# Nanobody replacements against holo-[acyl-carrier-protein] synthase

Target, bacterial holo-[acyl-carrier-protein] synthase: MIIGIGSDLIDIRRIEKTLARHGSRFTERVFTERERAKAESRKRQADTYAKRFAAKEACSKALGTGLSHGVFWRDMEVINLPSGKPTMSLTNGAEVRLQSMMPEGMKAVVHLSITDEYPMAQAFVIIEAVPA

Starting nanobody (both chains are numbered sequentially): QVQLVESGGGSVQPGESLRLSCQASGRSIINDDMAWYRQAPGKQRELVARILPDGSIKYGDSAWGRFTISRDNTRNTVYLQMTSLNVEDTAVYYCNGSGFSGADFLEIKDYWGRGTQVTVSS

All structures and binding effects described here were computed, not measured in a laboratory.

## CDR2 and its neighbouring loops

The first step made three replacements in the nanobody, D54E+S98N+L106M. D54 had formed a salt bridge with target R74, S98 had hydrogen-bonded to target R25 and R29, and L106 had nestled among target R14, I15, F26 and F53. The variant was predicted to bind more weakly. It had no reliable pose, so even these conservative changes could not be traced to particular contacts.

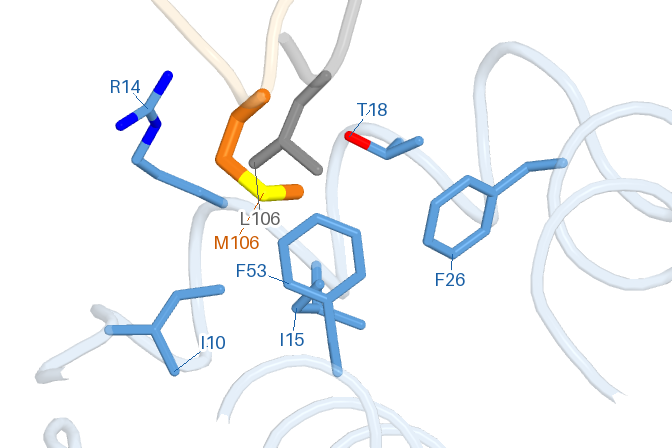
L106M near target I15, F26 and F53, with the old side chain gray, the new one orange and target residues blue. Each close-up shows one of several predicted models, with close polar atoms joined by dashes; the text goes by what most predictions agree on, which may be fewer bonds.

The starting design remained the parent, the best so far, for D54L+K58S. D54 had paired with target R74, and K58 with target E28. This combination was predicted to be damaging. No convincing pose emerged, but removing the charges of two salt bridges was a plausible cause.

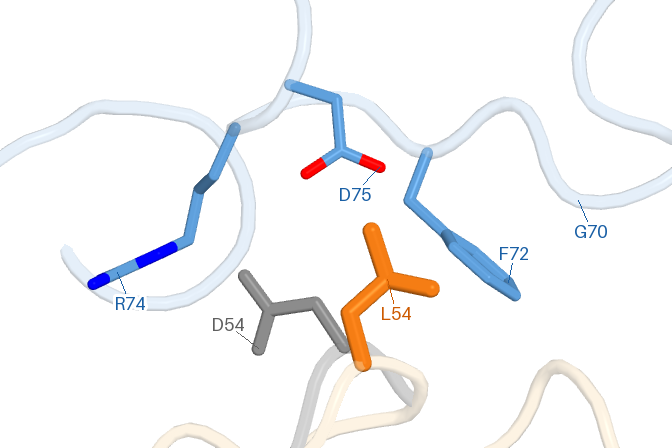
D54L near target F72 and R74, with the variant laid onto the earlier pose.

L52F altered a leucine that only grazed target E28, R29 and R74. Tighter binding was predicted, and the variant became the parent. F52 packed against all three, although S98 lost its backbone hydrogen bond to R29. The broad ring probably filled space along these long side chains that leucine had left open.

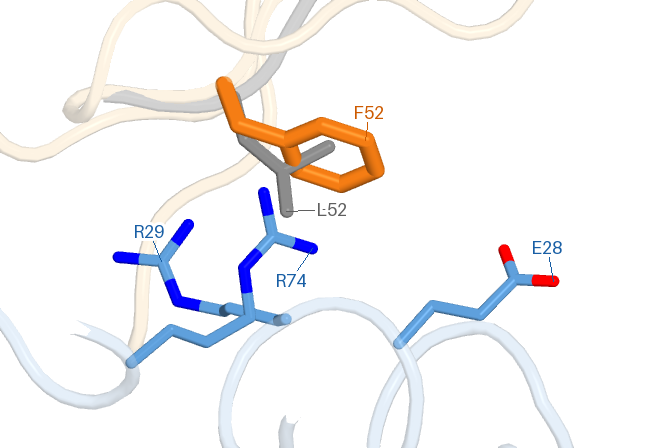
L52F beside target E28, R29 and R74.

D33Q+D54L+E107L replaced three acids that formed salt bridges with target R29, R74 and R21, respectively. Predicted binding was far weaker, with no dependable pose. Taking so much negative charge away from an arginine-rich surface probably contributed.

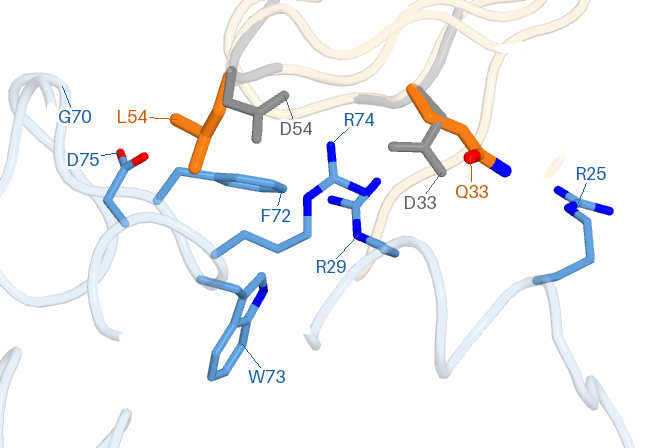
D54L and D33Q near target R74 and R29, with the variant laid onto the earlier pose.

## The contacts around target R14 and R29

In the parent, S56 hydrogen-bonded to target R74 and D104 formed a salt bridge with target R14. Replacing them through S56F+D104G was predicted to be highly advantageous, and both changes were kept. F56 now lay against R74, while F52 lost that contact. G104 made little contact, but neighbouring A103 gained a backbone hydrogen bond to R14. Glycine may have let CDR3 settle better, though either replacement could have driven the gain.

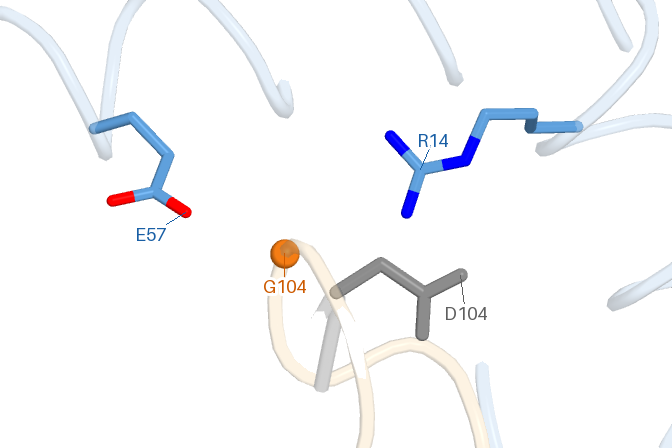
D104G near target R14 and E57.

L106F+E107D+I108D changed three consecutive CDR3 residues. L106 had packed on target R14, I15, F26 and F53, E107 had paired with target R21, and I108 had packed on target H22 and R25, with a backbone hydrogen bond to H22. The variant was predicted to bind much more weakly. F106 still packed well, but D107 had no stable partner and D108 only brushed the target. The loss therefore seemed more likely to come from the two aspartates.

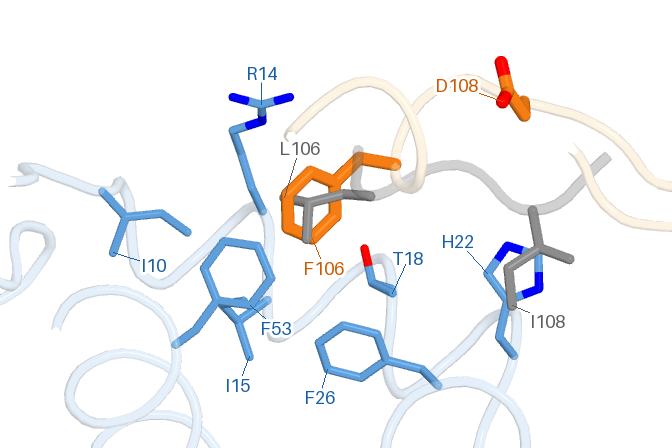
L106F and I108D near target I15, H22, F26 and F53.

Next came D33S+F56G+A103G, at the residues providing a salt bridge to target R29, packing on target R74 and a backbone hydrogen bond to target R14. The set was predicted to be advantageous and was carried forward. All three new residues made little or no contact, but F52 regained R74 and F105 reached target F53. Removing the ring at 56 may have made room for F52, although the contacts did not fully explain the gain.

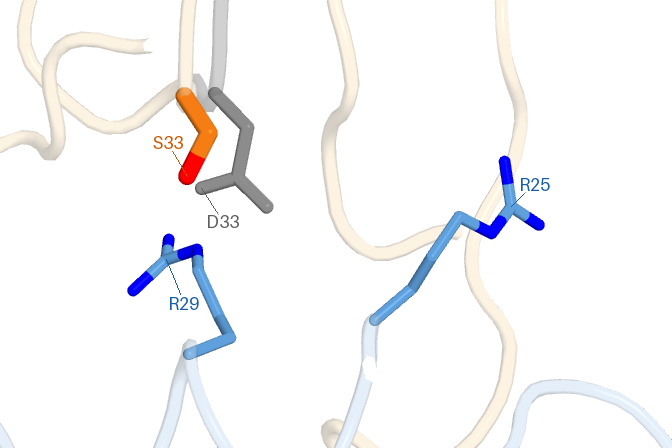
D33S near target R25 and R29.

## The CDR3 edge along target R21 and H22

N31Q+I108D involved two residues with backbone hydrogen bonds, N31 to target R29 and I108 to target H22. I108 also packed on target H22, R25 and F26. The pair was predicted to be severely damaging and gave no trustworthy pose. Aspartate was probably a poor substitute for a hydrophobic side chain beside F26, though N31Q was not tested separately.

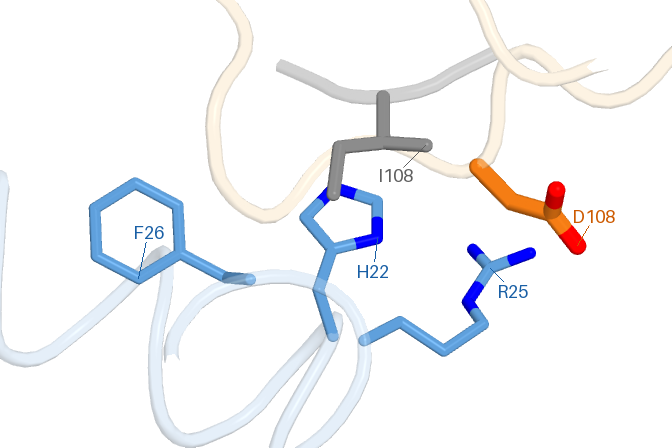
I108D near target H22, R25 and F26, with the variant laid onto the earlier pose.

P53F+G56R+I108Y enlarged three side chains. P53 had rested on target R29 and F72, G56 had scarcely reached target R74, and I108 had occupied its site beside target F26. Much weaker binding was predicted. Without a reliable pose, crowding and repulsion between R56 and target R74 remained only possibilities.

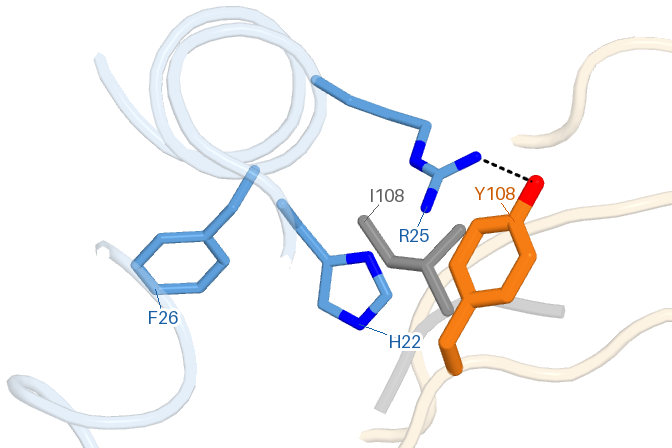
I108Y near target H22, R25 and F26.

S33G+R50N+I108T again changed I108, along with S33 and R50, which only grazed target R29 and E28, respectively. These replacements were predicted to be very damaging. The nanobody adopted a different pose, with G33 and N50 hydrogen-bonding to target R21 and T108 just brushing target K17 and H22. Losing the isoleucine's packing may have loosened the original arrangement.

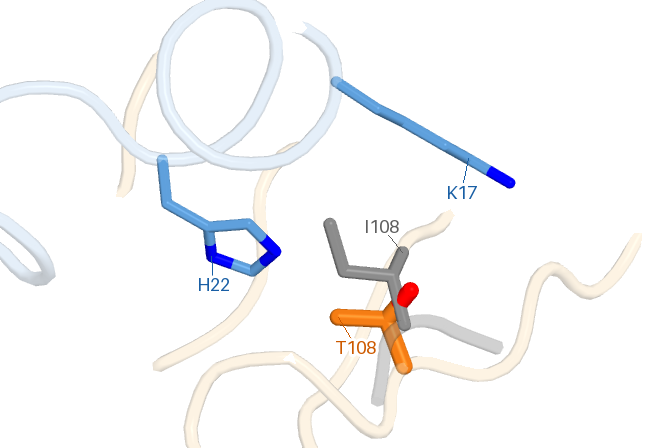
I108T near target K17 and H22, with the old binder laid onto the new pose.

E107D alone shortened the acid paired with target R21. Despite keeping its charge, the variant was predicted to bind far more weakly. D107 lost the bridge and only skimmed target R14, while P53 and F100 also lost packing contacts. Glutamate's extra carbon probably helped it reach R21 without disturbing the rest of the interface.

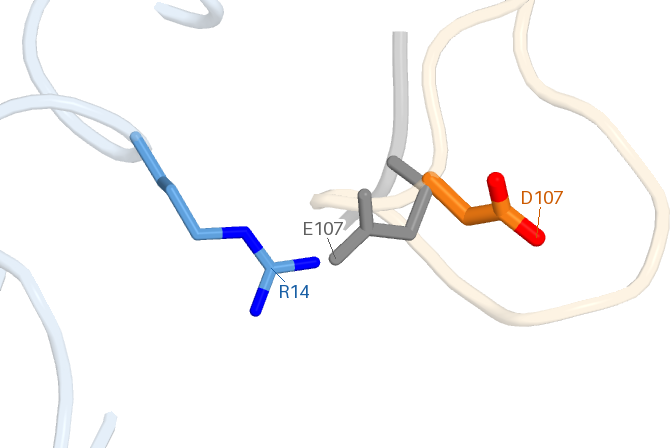
E107D near target R14, with the old binder laid onto the new pose.

## The surface around target R29 and W73

S33D+F100L changed a serine that hardly touched target R29 and a phenylalanine packed on target F26 and R29. This step was predicted to tighten binding and supplied the next parent. D33 restored the salt bridge to R29, L100 packed on R29 and target W73, and S98 gained a hydrogen bond to R29. A better fit around that arginine was a likely reason, but neither replacement was isolated.

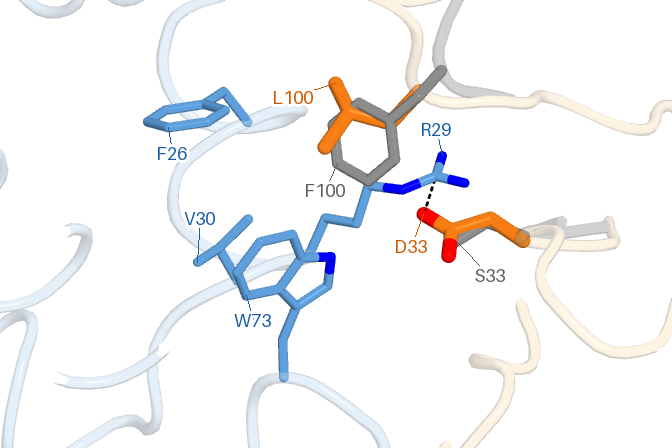
F100L and S33D near target F26, R29, V30 and W73.

R50Y+L100N replaced that leucine and an arginine that packed against target R25 despite their like charges. The pair was predicted to be strongly damaging, and no credible pose was found. Any relief from repulsion may have been outweighed by placing a polar amide on the hydrophobic patch at target W73.

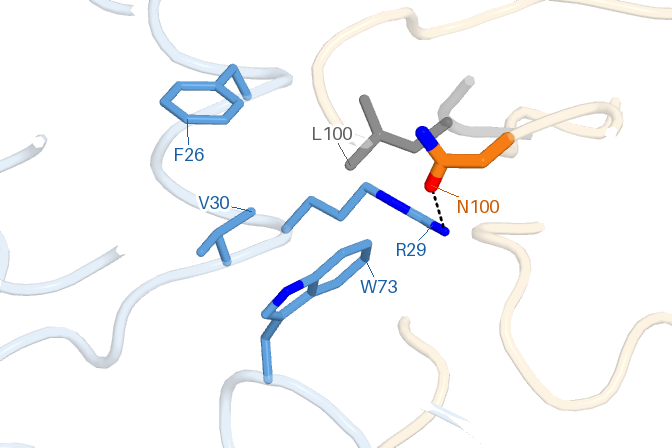
L100N near target F26, R29, V30 and W73.

## Contacts spanning the site

P53 lay against target F72, while E107 paired with target R21 and hydrogen-bonded to target H22. With P53Y+E107K, predicted binding fell sharply. The pose was uncertain, but lysine would be expected to repel R21, and losing proline might have reshaped CDR2.

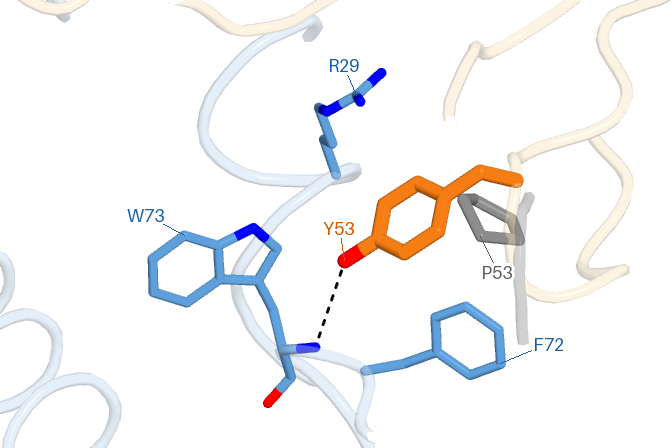
P53Y near target R29, F72 and W73.

N31L+S98L+I108Y changed two residues hydrogen-bonded to target R29, of which S98 also bonded to target R25, plus the isoleucine beside target H22 and F26. The variant was predicted to bind much more weakly and lacked a reliable pose. Leucine could not supply serine's side-chain hydrogen bonds, and tyrosine may have been too bulky at 108.

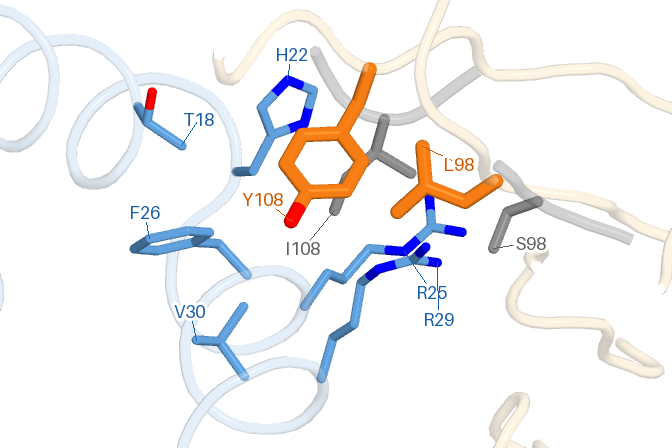
I108Y and S98L near target H22, R25, F26 and R29.

F52V+E107D shortened both the residue packed on target E28, R29 and R74 and the partner of target R21 and H22. The combination was predicted to be highly damaging. This time D107 kept both interactions, so aspartate could reach them in some settings. V52 barely met R74, and D33, D54 and K58 lost packing, suggesting that the missing ring contributed.

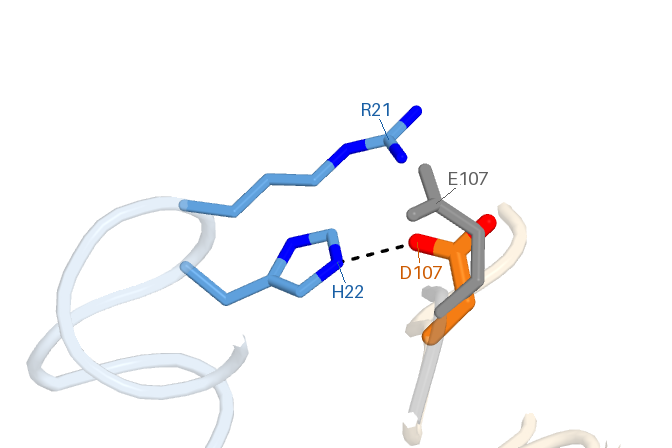
E107D beside target R21 and H22.

F52T by itself removed the same ring from target E28, R29 and R74. Far weaker binding was predicted. T52 only grazed R74, and R29 lost its hydrogen bond from N31 and its packing with D33. The ring thus appeared to support neighbouring contacts as well as making its own.

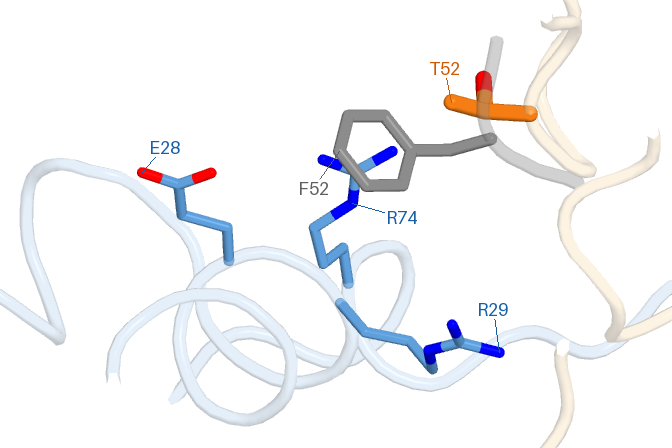
F52T near target E28, R29 and R74.

## What the predictions favor

The best design came from the S33D+F100L step and differed from the start by L52F+S56G+F100L+A103G+D104G. It was predicted to bind far more tightly than the start, with a confidently modelled interface.

Final nanobody: QVQLVESGGGSVQPGESLRLSCQASGRSIINDDMAWYRQAPGKQRELVARIFPDGGIKYGDSAWGRFTISRDNTRNTVYLQMTSLNVEDTAVYYCNGSGLSGGGFLEIKDYWGRGTQVTVSS

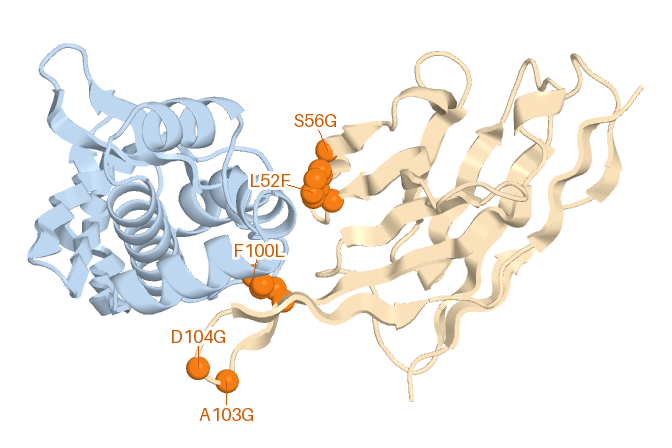
The final complex, with the target pale blue, the nanobody pale orange and the side chains that differ from the start as orange spheres.

The predictions favored a nanobody that combined hydrophobic packing with well-placed acids on this basic, largely helical surface. The clearest preferences, each tested alone, were phenylalanine at 52 against target E28, R29 and R74, and glutamate at 107 facing target R21.

Other support came from combined replacements and modelled contacts. L100, L106 and I108 covered the patches around target W73, F53 and F26, and P53 lay on target F72. D33, D54 and D110 paired with target R29, R74 and R25, K58 paired with target E28, and N31 and S98 supplied hydrogen bonds. Not every salt bridge was essential, since favored variants lacked D104 or, for a time, D33. Glycine was accommodated at 56, 103 and 104.

The predictions argued against small side chains at 52, shortening or reversing the acid at 107, polar or bulky residues at 108, a polar residue at 100, and removing several salt bridges at once.